# Mutating a minibinder against serine acetyltransferase

The target is serine acetyltransferase from Bifidobacterium longum.

Target sequence: MNISELKPRMISKSLLPLTAKLSLRNGGVFDPIFKLKTLLRRCEYHRNNKSNIYHFLMFVILRYRFRRLQRKMCSEIGFNVFGKGLIIWHGQRIITNGEARVGDYCSISSGVVIGHGNGGAPHIGNNVEMTINSTIIGDVSIADNVRIGANALVVKDIIEPNTTWGGVPAKKISDHGTVENPVVA

Starting binder sequence: MKVKYFNTYEQRKMEMELEDFKKAIKFSRPKAKPAKSKEEALKIVFQHLDIIQLSPDIDVYELLQ

Predicted structure:
């Protein structure tokens, strides 16, 4: 994949809190989406490093702040659900089950629900567009590069990549998939 | 020339060659519209790349035109 050919190099130290405030004063620090994504990823980082007591304590503190933000947005977003390159168009009314797994470069908007049902949670591929108020429920698998239309209800597998689905229940609308291409650093 | 940034997904300070950064920026949506301001350009880069630019000498607004 052409994006995977990019060769970023790590610099050995993390400086997120200070640097985030300095880089995006009006659009970053006070932007609800900036707060949502940065706090989500900070929670995940510390949670995933539980072998270190500092990280565990940081996770407890950051989870409290994240839950407060979630209540203000009427959202319930689980940890380790979304891969890298997540685009959040609008952060309100998003609900994800913590057992759901979503691949890289996906996009979500307000009212998206990724929920448990019939013994399982969804497994969603890469570069899937979940547009406003779309709902995916149950132990279903969704192929790469699928676009799920506004207000669609997905309750069955979507096996065909590069397709668009809509309606209640969702049916294939076209053989054209995701219109947004991911950008990876 | 290298662009320094913070990767919010990896929670790490990182760098890449300017040409690679330009490729990442240009790999955009088929219907992408030009950024209307420097702040909007930085938000686009944050949303799409999971990065916060740390090297102020690169004009992201110009790159998104």
């Amino acid at each position: 994949m052409n994006i995977s050919e990019l060769k970023p190099r790590m610099i050995s130290k993390s400086l997120l809190p200070l640097t985030a405030k300095l880089s995006l004063r009006n659009g970053g620090v006070f932007d609800p989406i900036f707060k949502l994504k940065t706090l989500l990823r900070r929670c995940e980082y510390h949670r995933n490093n539980k072998s270190n007591i500092y990280h565990f304590l940081m996770f407890v503190i950051l989870r409290y702040r994240f839950r407060r933000l979630q209540r203000k947005m009427c959202s319930e977003i689980g940890f380790n659900v979304f891969g890298k390159g997540l685009i959040i168009w609008h952060g309100q009314r998003i609900i994800t089950n913590g057992e759901a797994r979503v691949g890289d470069y996906c996009s979500i908007s307000s009212g998206v629900v990724i929920g448990h049902g019939n013994g399982g949670a969804p497994h969603i591929g890469n570069n899937v567009e979940m547009t406003i108020n779309s709902t995916i429920i149950g132990d279903v698998s969704i192929a790469d590069n699928v676009r799920i239309g506004a207000n669609a209800l997905v309750v069955k597998d979507i096996i065909e990549p590069n397709t668009t689905w809509g309606g209640v229940p969702a049916k294939k609308i076209s053989d054209h998939g995701t219109v947004e291409n991911p950008v990876v650093a | 020339m290298k662009v320094k940034y913070f990767n919010t997904y990896e929670q790490r300070k990182m760098e890449m060659e300017l040409e690679d950064f330009k490729k990442a920026i240009k790999f955009s949506r088929p219907k992408a519209k030009p950024a209307k301001s420097k702040e909007e350009a930085l938000k686009i880069v944050f949303q799409h790349l999971d990065i916060i630019q740390l090297s102020p000498d690169i004009d992201v607004y110009e790159l998104l035109q």

However plausible they seem, the structures and binding effects here are all computed, not measured.

## Round 1: Ser28→Leu and Leu49→Ile

Together, Ser28→Leu in helix 1 and Leu49→Ile in helix 2 are predicted to impair binding. Originally, Ser28 grazes target Asn181 and Leu49 rests against target Val184. The mutant cannot be placed reliably, and either mutation could be responsible. The starting design remains the parent sequence.

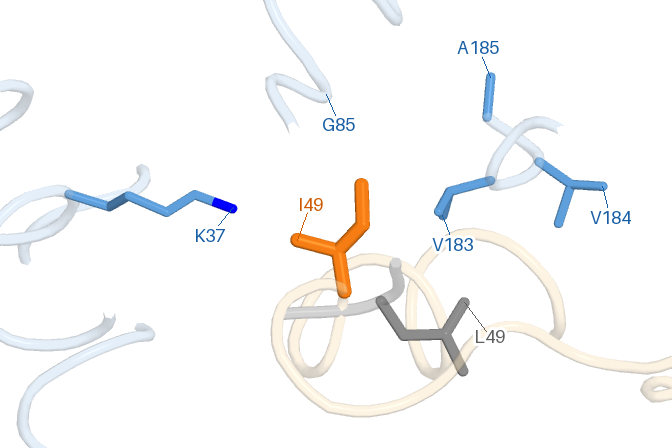
Leu49→Ile, with the old side chain gray, the new one orange, and target residues including Lys37 and Val184 blue. These views use one predicted model apiece and draw its polar contacts as dashes; the description keeps to bonds found in a majority of the models.

## Round 2: Met14→Glu

Met14→Glu, in strand 2, comes out far ahead in the prediction and is kept. Methionine lies against target Pro8, Arg9 and Met10, whereas glutamate retains only Pro8. A negative charge may suit the neighborhood of target Arg9, but no salt bridge from Glu14 appears, so the contacts leave the gain unexplained.

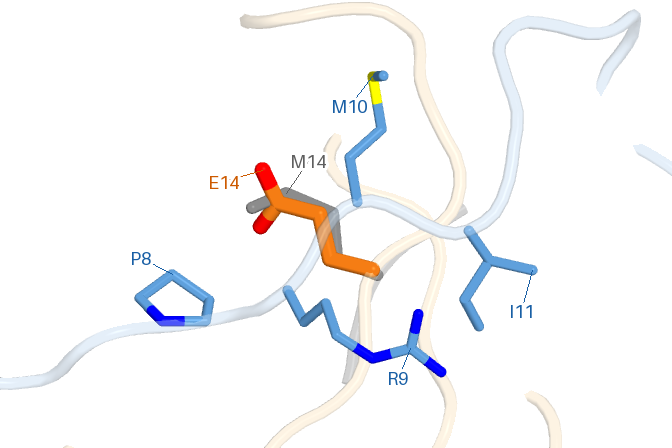
Met14→Glu beside target Pro8, Arg9, Met10 and Ile11.

## Round 3: Lys23→Glu, Phe27→Pro and Glu39→Thr

With Lys23→Glu and Phe27→Pro in helix 1, plus Glu39→Thr in helix 2, the binder ranks better. Position 23 leaves target Met1, position 27 trades target Ile3 for Ala185, and position 39 loses a faint contact with target Asn26. The binder shifts, bringing its Ile44 onto target Trp89 and its His48 onto target Tyr105. All three mutations carry forward, though none can be credited individually.

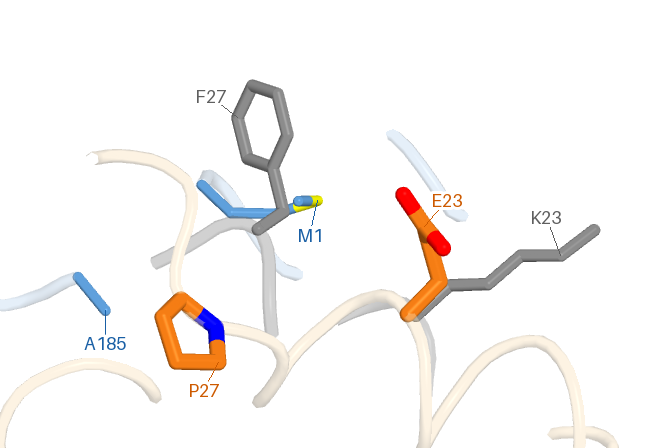
Phe27→Pro and Lys23→Glu with target Met1 and Ala185, the old binder overlaid on the new pose.

## Round 4: Asp50→His

The loop mutation Asp50→His is predicted to diminish binding sharply. Asp50 forms a salt bridge with target Lys37 and a hydrogen bond to the backbone of target Gly85; with histidine, no dependable pose emerges. A bulkier, mostly neutral ring probably cannot replace a small carboxylate doing both jobs. Asp50 stays.

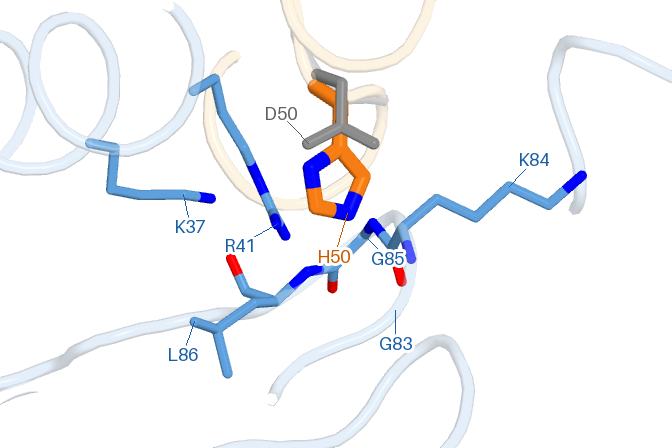
Asp50→His overlaid on the earlier pose, near target Lys37, Arg41 and Gly85.

## Round 5: Leu49→Asp

Leu49→Asp makes the design far less likely to bind, by the model, and is dropped. In the parent sequence, Leu49 has no persistent target contact, yet the mutant has no convincing placement. Leucine may support the end of helix 2 and so position binder Asp50, a role that would poorly suit a charged, weak helix former.

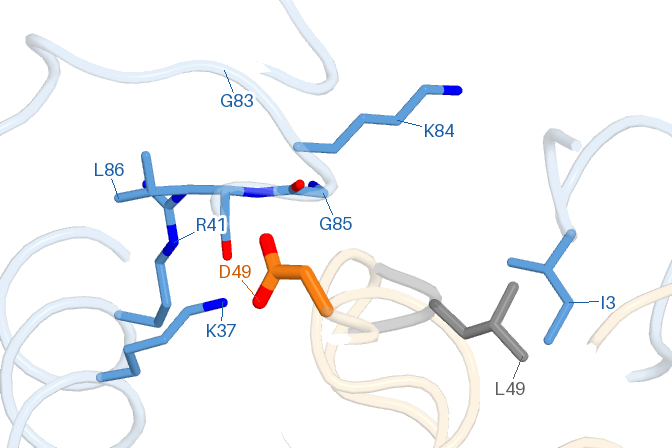
Leu49→Asp overlaid on the earlier pose, near target Ile3, Lys37 and Lys84.

## Round 6: Lys2→Tyr, Arg12→Met and Glu23→Leu

The combination of Lys2→Tyr in strand 1, Arg12→Met in strand 2 and Glu23→Leu in helix 1 ranks far worse. None of the old side chains holds a steady target contact and the mutant's pose is uncertain, so contacts offer no explanation. Swapping charges for greasier groups might disturb the binder itself. The parent sequence stands.

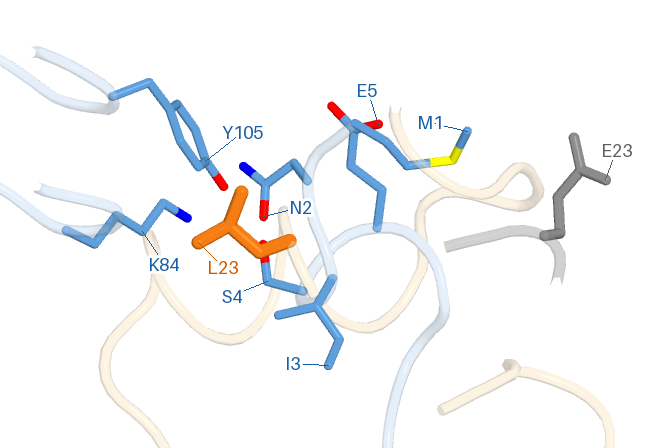
Glu23→Leu overlaid on the earlier pose, near target Met1, Ile3 and Tyr105.

## Round 7: Pro34→Lys

Pro34→Lys, in helix 1, is predicted to boost binding and joins the parent sequence. Neither residue consistently touches the target here, but the binder moves, and its His48 exchanges target Val184 for Ile87. The benefit may be indirect, with removal of proline's ring letting the backbone settle differently.

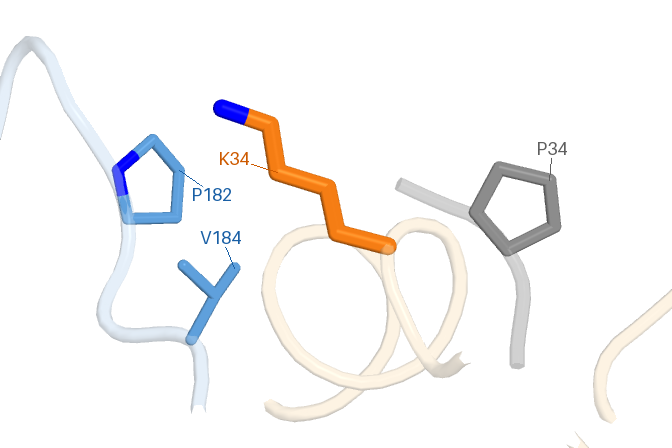
Pro34→Lys with target Pro182 and Val184, the old binder overlaid on the new pose.

## Round 8: Tyr5→Phe, Phe46→Ile and Tyr61→Trp

Combining Tyr5→Phe (strand 1), Phe46→Ile (helix 2) and Tyr61→Trp (helix 3) puts the design far behind in the prediction. Phe46 spans target Leu22, Asn26 and Phe34, while isoleucine reaches only Phe34, in a different pose. Position 61 loses a glancing contact with target Asn26, and position 5 has no stable partner either way. Losing the broad ring at 46 is a plausible cause, but it is not tested alone. None of the mutations is kept.

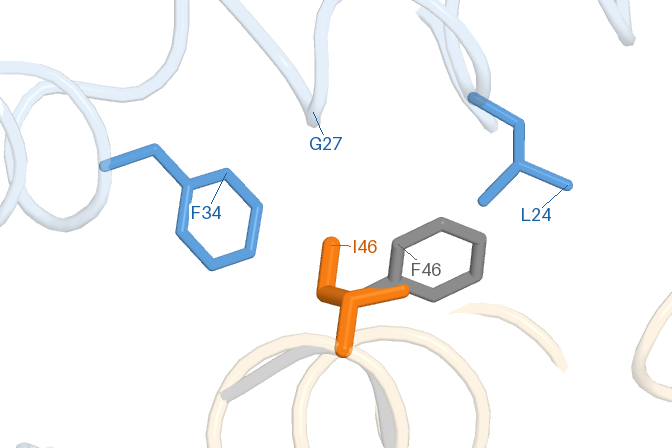
Phe46→Ile with target Leu24, Gly27 and Phe34, the old binder overlaid on the new pose.

## Round 9: Lys13→Glu and Pro27→Phe

Lys13→Glu in strand 2, paired with the reversion Pro27→Phe, is predicted to improve binding. Where Lys13 leans on target Leu16, Glu13 makes backbone-to-backbone hydrogen bonds with target Ile11 and Ser12, packs against the former and adds another hydrogen bond to the latter. Binder Gln11 also pairs with the backbone of target Ser14.

Pro27 has no regular partner in the parent sequence, whereas phenylalanine nestles against target Met1, Ile3 and Tyr105. Strand pairing and hydrophobic packing could both contribute, and both mutations carry forward.

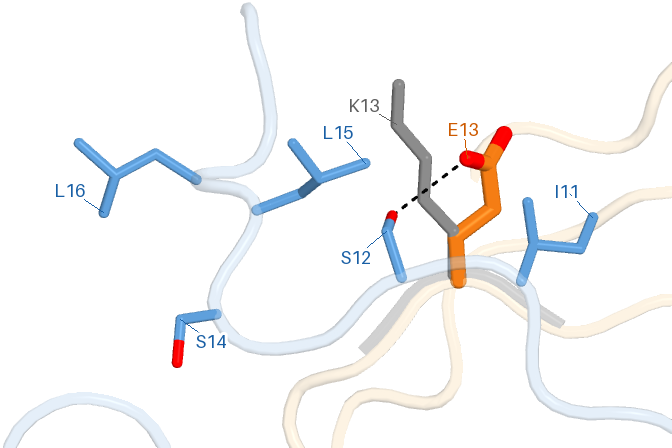
Lys13→Glu alongside target Ile11, Ser12, Ser14 and Leu16.

## Round 10: Ile52→Pro

The loop mutant Ile52→Pro ranks far worse and is discarded. Isoleucine only brushes target Leu22, and proline makes no lasting contact. However, the binder shifts, and its Gln11 and Glu13 lose their backbone bonds to target Ser14 and Ser12. Proline may reshape the loop enough to unseat strand 2.

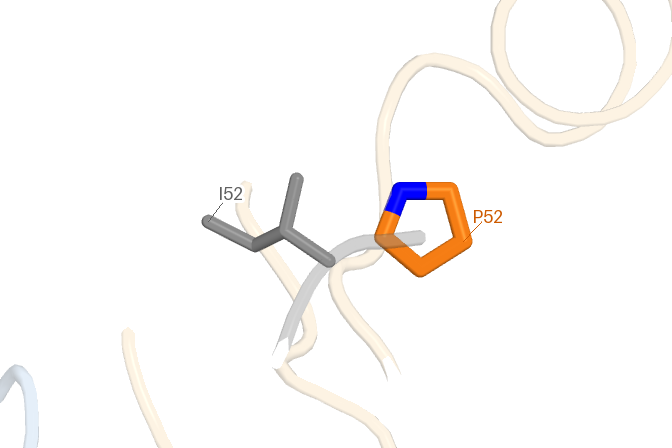
Ile52→Pro, the old binder overlaid on the new pose, with no target residue close enough to draw.

## Round 11: Gln11→Glu and Glu23→Gln

By the model, Gln11→Glu with Glu23→Gln leaves the design much less likely to bind. In strand 2, Glu11 keeps target Arg42 and Tyr45 but loses Arg41 and the backbone bond to Ser14. Position 23 gives up a marginal contact with target Leu6, and the shifted binder loses backbone pairing with target Ile11. Nearby arginines apparently do not guarantee that an acid helps, although the two effects cannot be separated. The parent sequence is retained.

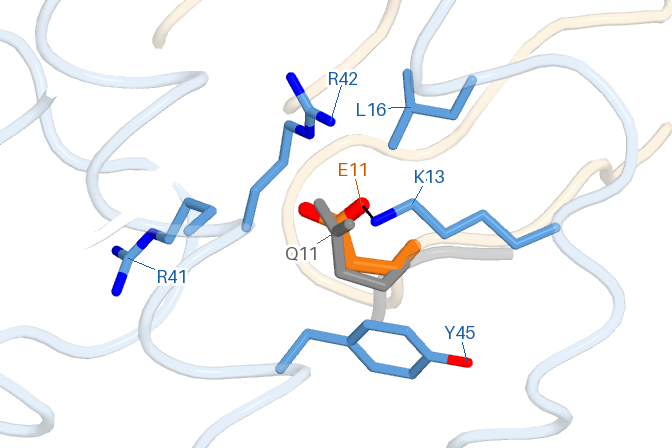
Gln11→Glu near target Arg41, Arg42 and Tyr45.

## Round 12: Lys43→Tyr and His48→Tyr

Lys43→Tyr and His48→Tyr, both in helix 2, come out behind in the prediction and are not adopted. Tyr43 keeps target Asp31 and Phe34 and adds Leu24, but a hydrogen bond replaces lysine's salt bridge to Asp31. Tyr48 holds target Tyr105 and loses Ile87. Strand 2 also sheds hydrogen bonds, so the added packing seemingly fails to cover the losses.

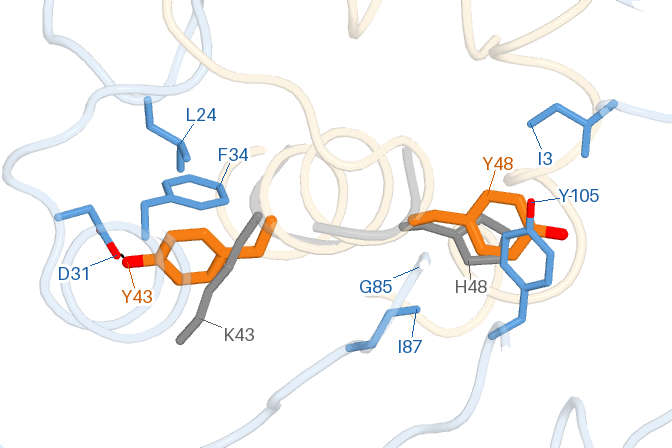
Lys43→Tyr and His48→Tyr with target Leu24, Asp31, Phe34, Ile87 and Tyr105.

## Round 13: Lys33→Glu

Lys33→Glu, in helix 1, leaves predicted binding about the same. Position 33 loses its salt bridge to target Glu180, but binder Lys34 picks it up, which probably cushions the charge reversal. The parent sequence keeps Lys33.

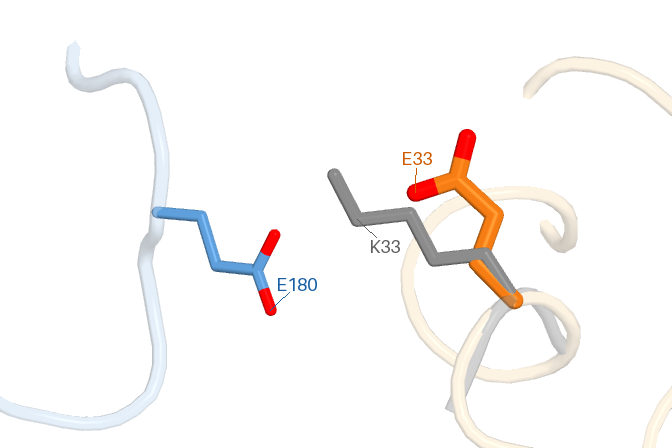
Lys33→Glu beside target Glu180.

## Round 14: Glu14→Val and Phe27→Leu

Introducing Glu14→Val and Phe27→Leu is predicted to impair binding. Valine lets go of target Pro8, and leucine loses the ring's contacts with target Met1, Ile3 and Tyr105, perhaps for lack of reach. The binder shifts, and either mutation could be the cause. Neither carries forward.

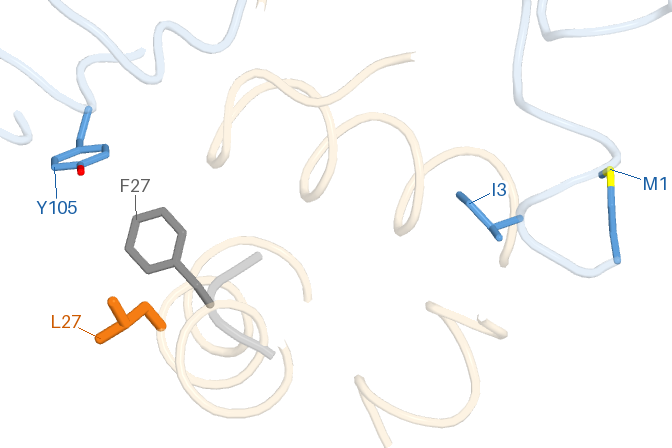
Phe27→Leu with target Met1, Ile3 and Tyr105.

## Round 15: Glu13→Asn, Glu14→Ser and His48→Tyr

The triple mutant Glu13→Asn, Glu14→Ser and His48→Tyr ranks worse, so the parent sequence stays. As the pose moves, Asn13 loses the bonds to target Ile11 and Ser12, and Ser14 loses target Pro8. Tyr48 preserves histidine's contacts with target Ile87 and Tyr105. That points toward the strand mutations, though Tyr48 also appears in round 12 and cannot be cleared.

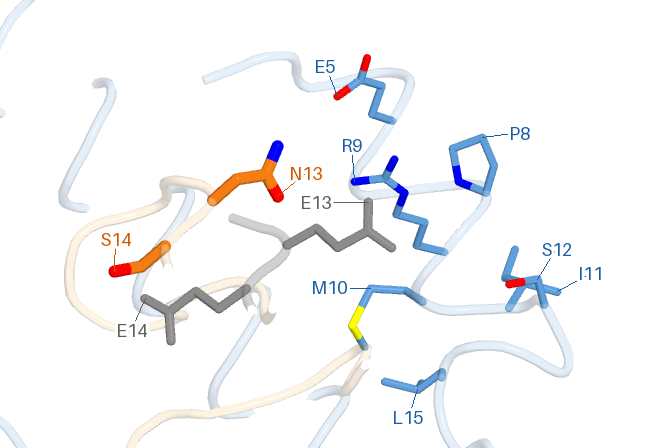
Glu13→Asn and Glu14→Ser near target Pro8, Ile11 and Ser12.

## What this target wants from a binder

The best design comes from round 9 and ranks far better than the start, with a confidently predicted interface. It carries Lys13→Glu, Met14→Glu, Lys23→Glu, Pro34→Lys and Glu39→Thr.

Final binder sequence: MKVKYFNTYEQREEEMELEDFKEAIKFSRPKAKKAKSKTEALKIVFQHLDIIQLSPDIDVYELLQ

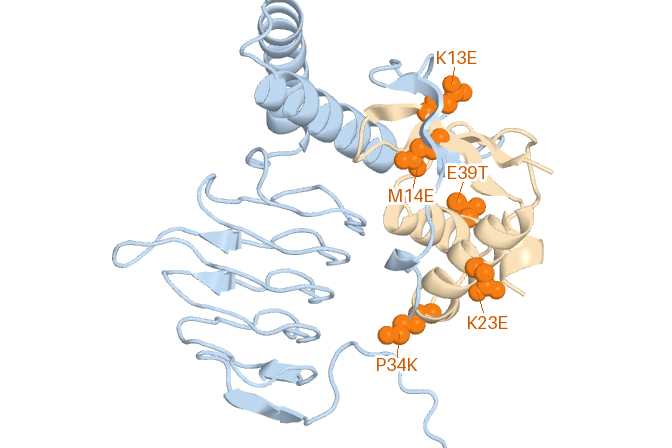
The final complex, with the target pale blue, the binder pale orange and side chains that differ from the start as orange spheres.

The predictions favor a binder strand that pairs with the target backbone between Arg9 and Ser14. Glutamine at binder position 11 and glutamates at 13 and 15 provide that pairing, with Glu15 also forming a salt bridge to target Arg9. Glutamate at 14 is strongly preferred over methionine.

On the helices, the favored design has phenylalanine at 27 against target Met1, Ile3 and Tyr105, phenylalanine at 46 against target Phe34, lysine at 43 for target Asp31, and histidine at 48 against target Ile87 and Tyr105, although these preferences rest on combined mutations. Binder Gln47, never varied, hydrogen-bonds with target Lys37 and Ile88. Aspartate at 50 suits target Lys37 and Gly85, while a lysine at either 33 or 34 seems sufficient for target Glu180.

The model argues against histidine at binder position 50, aspartate at 49, and proline at 34 or 52. As the last three show, even a residue with little target contact can change predicted binding.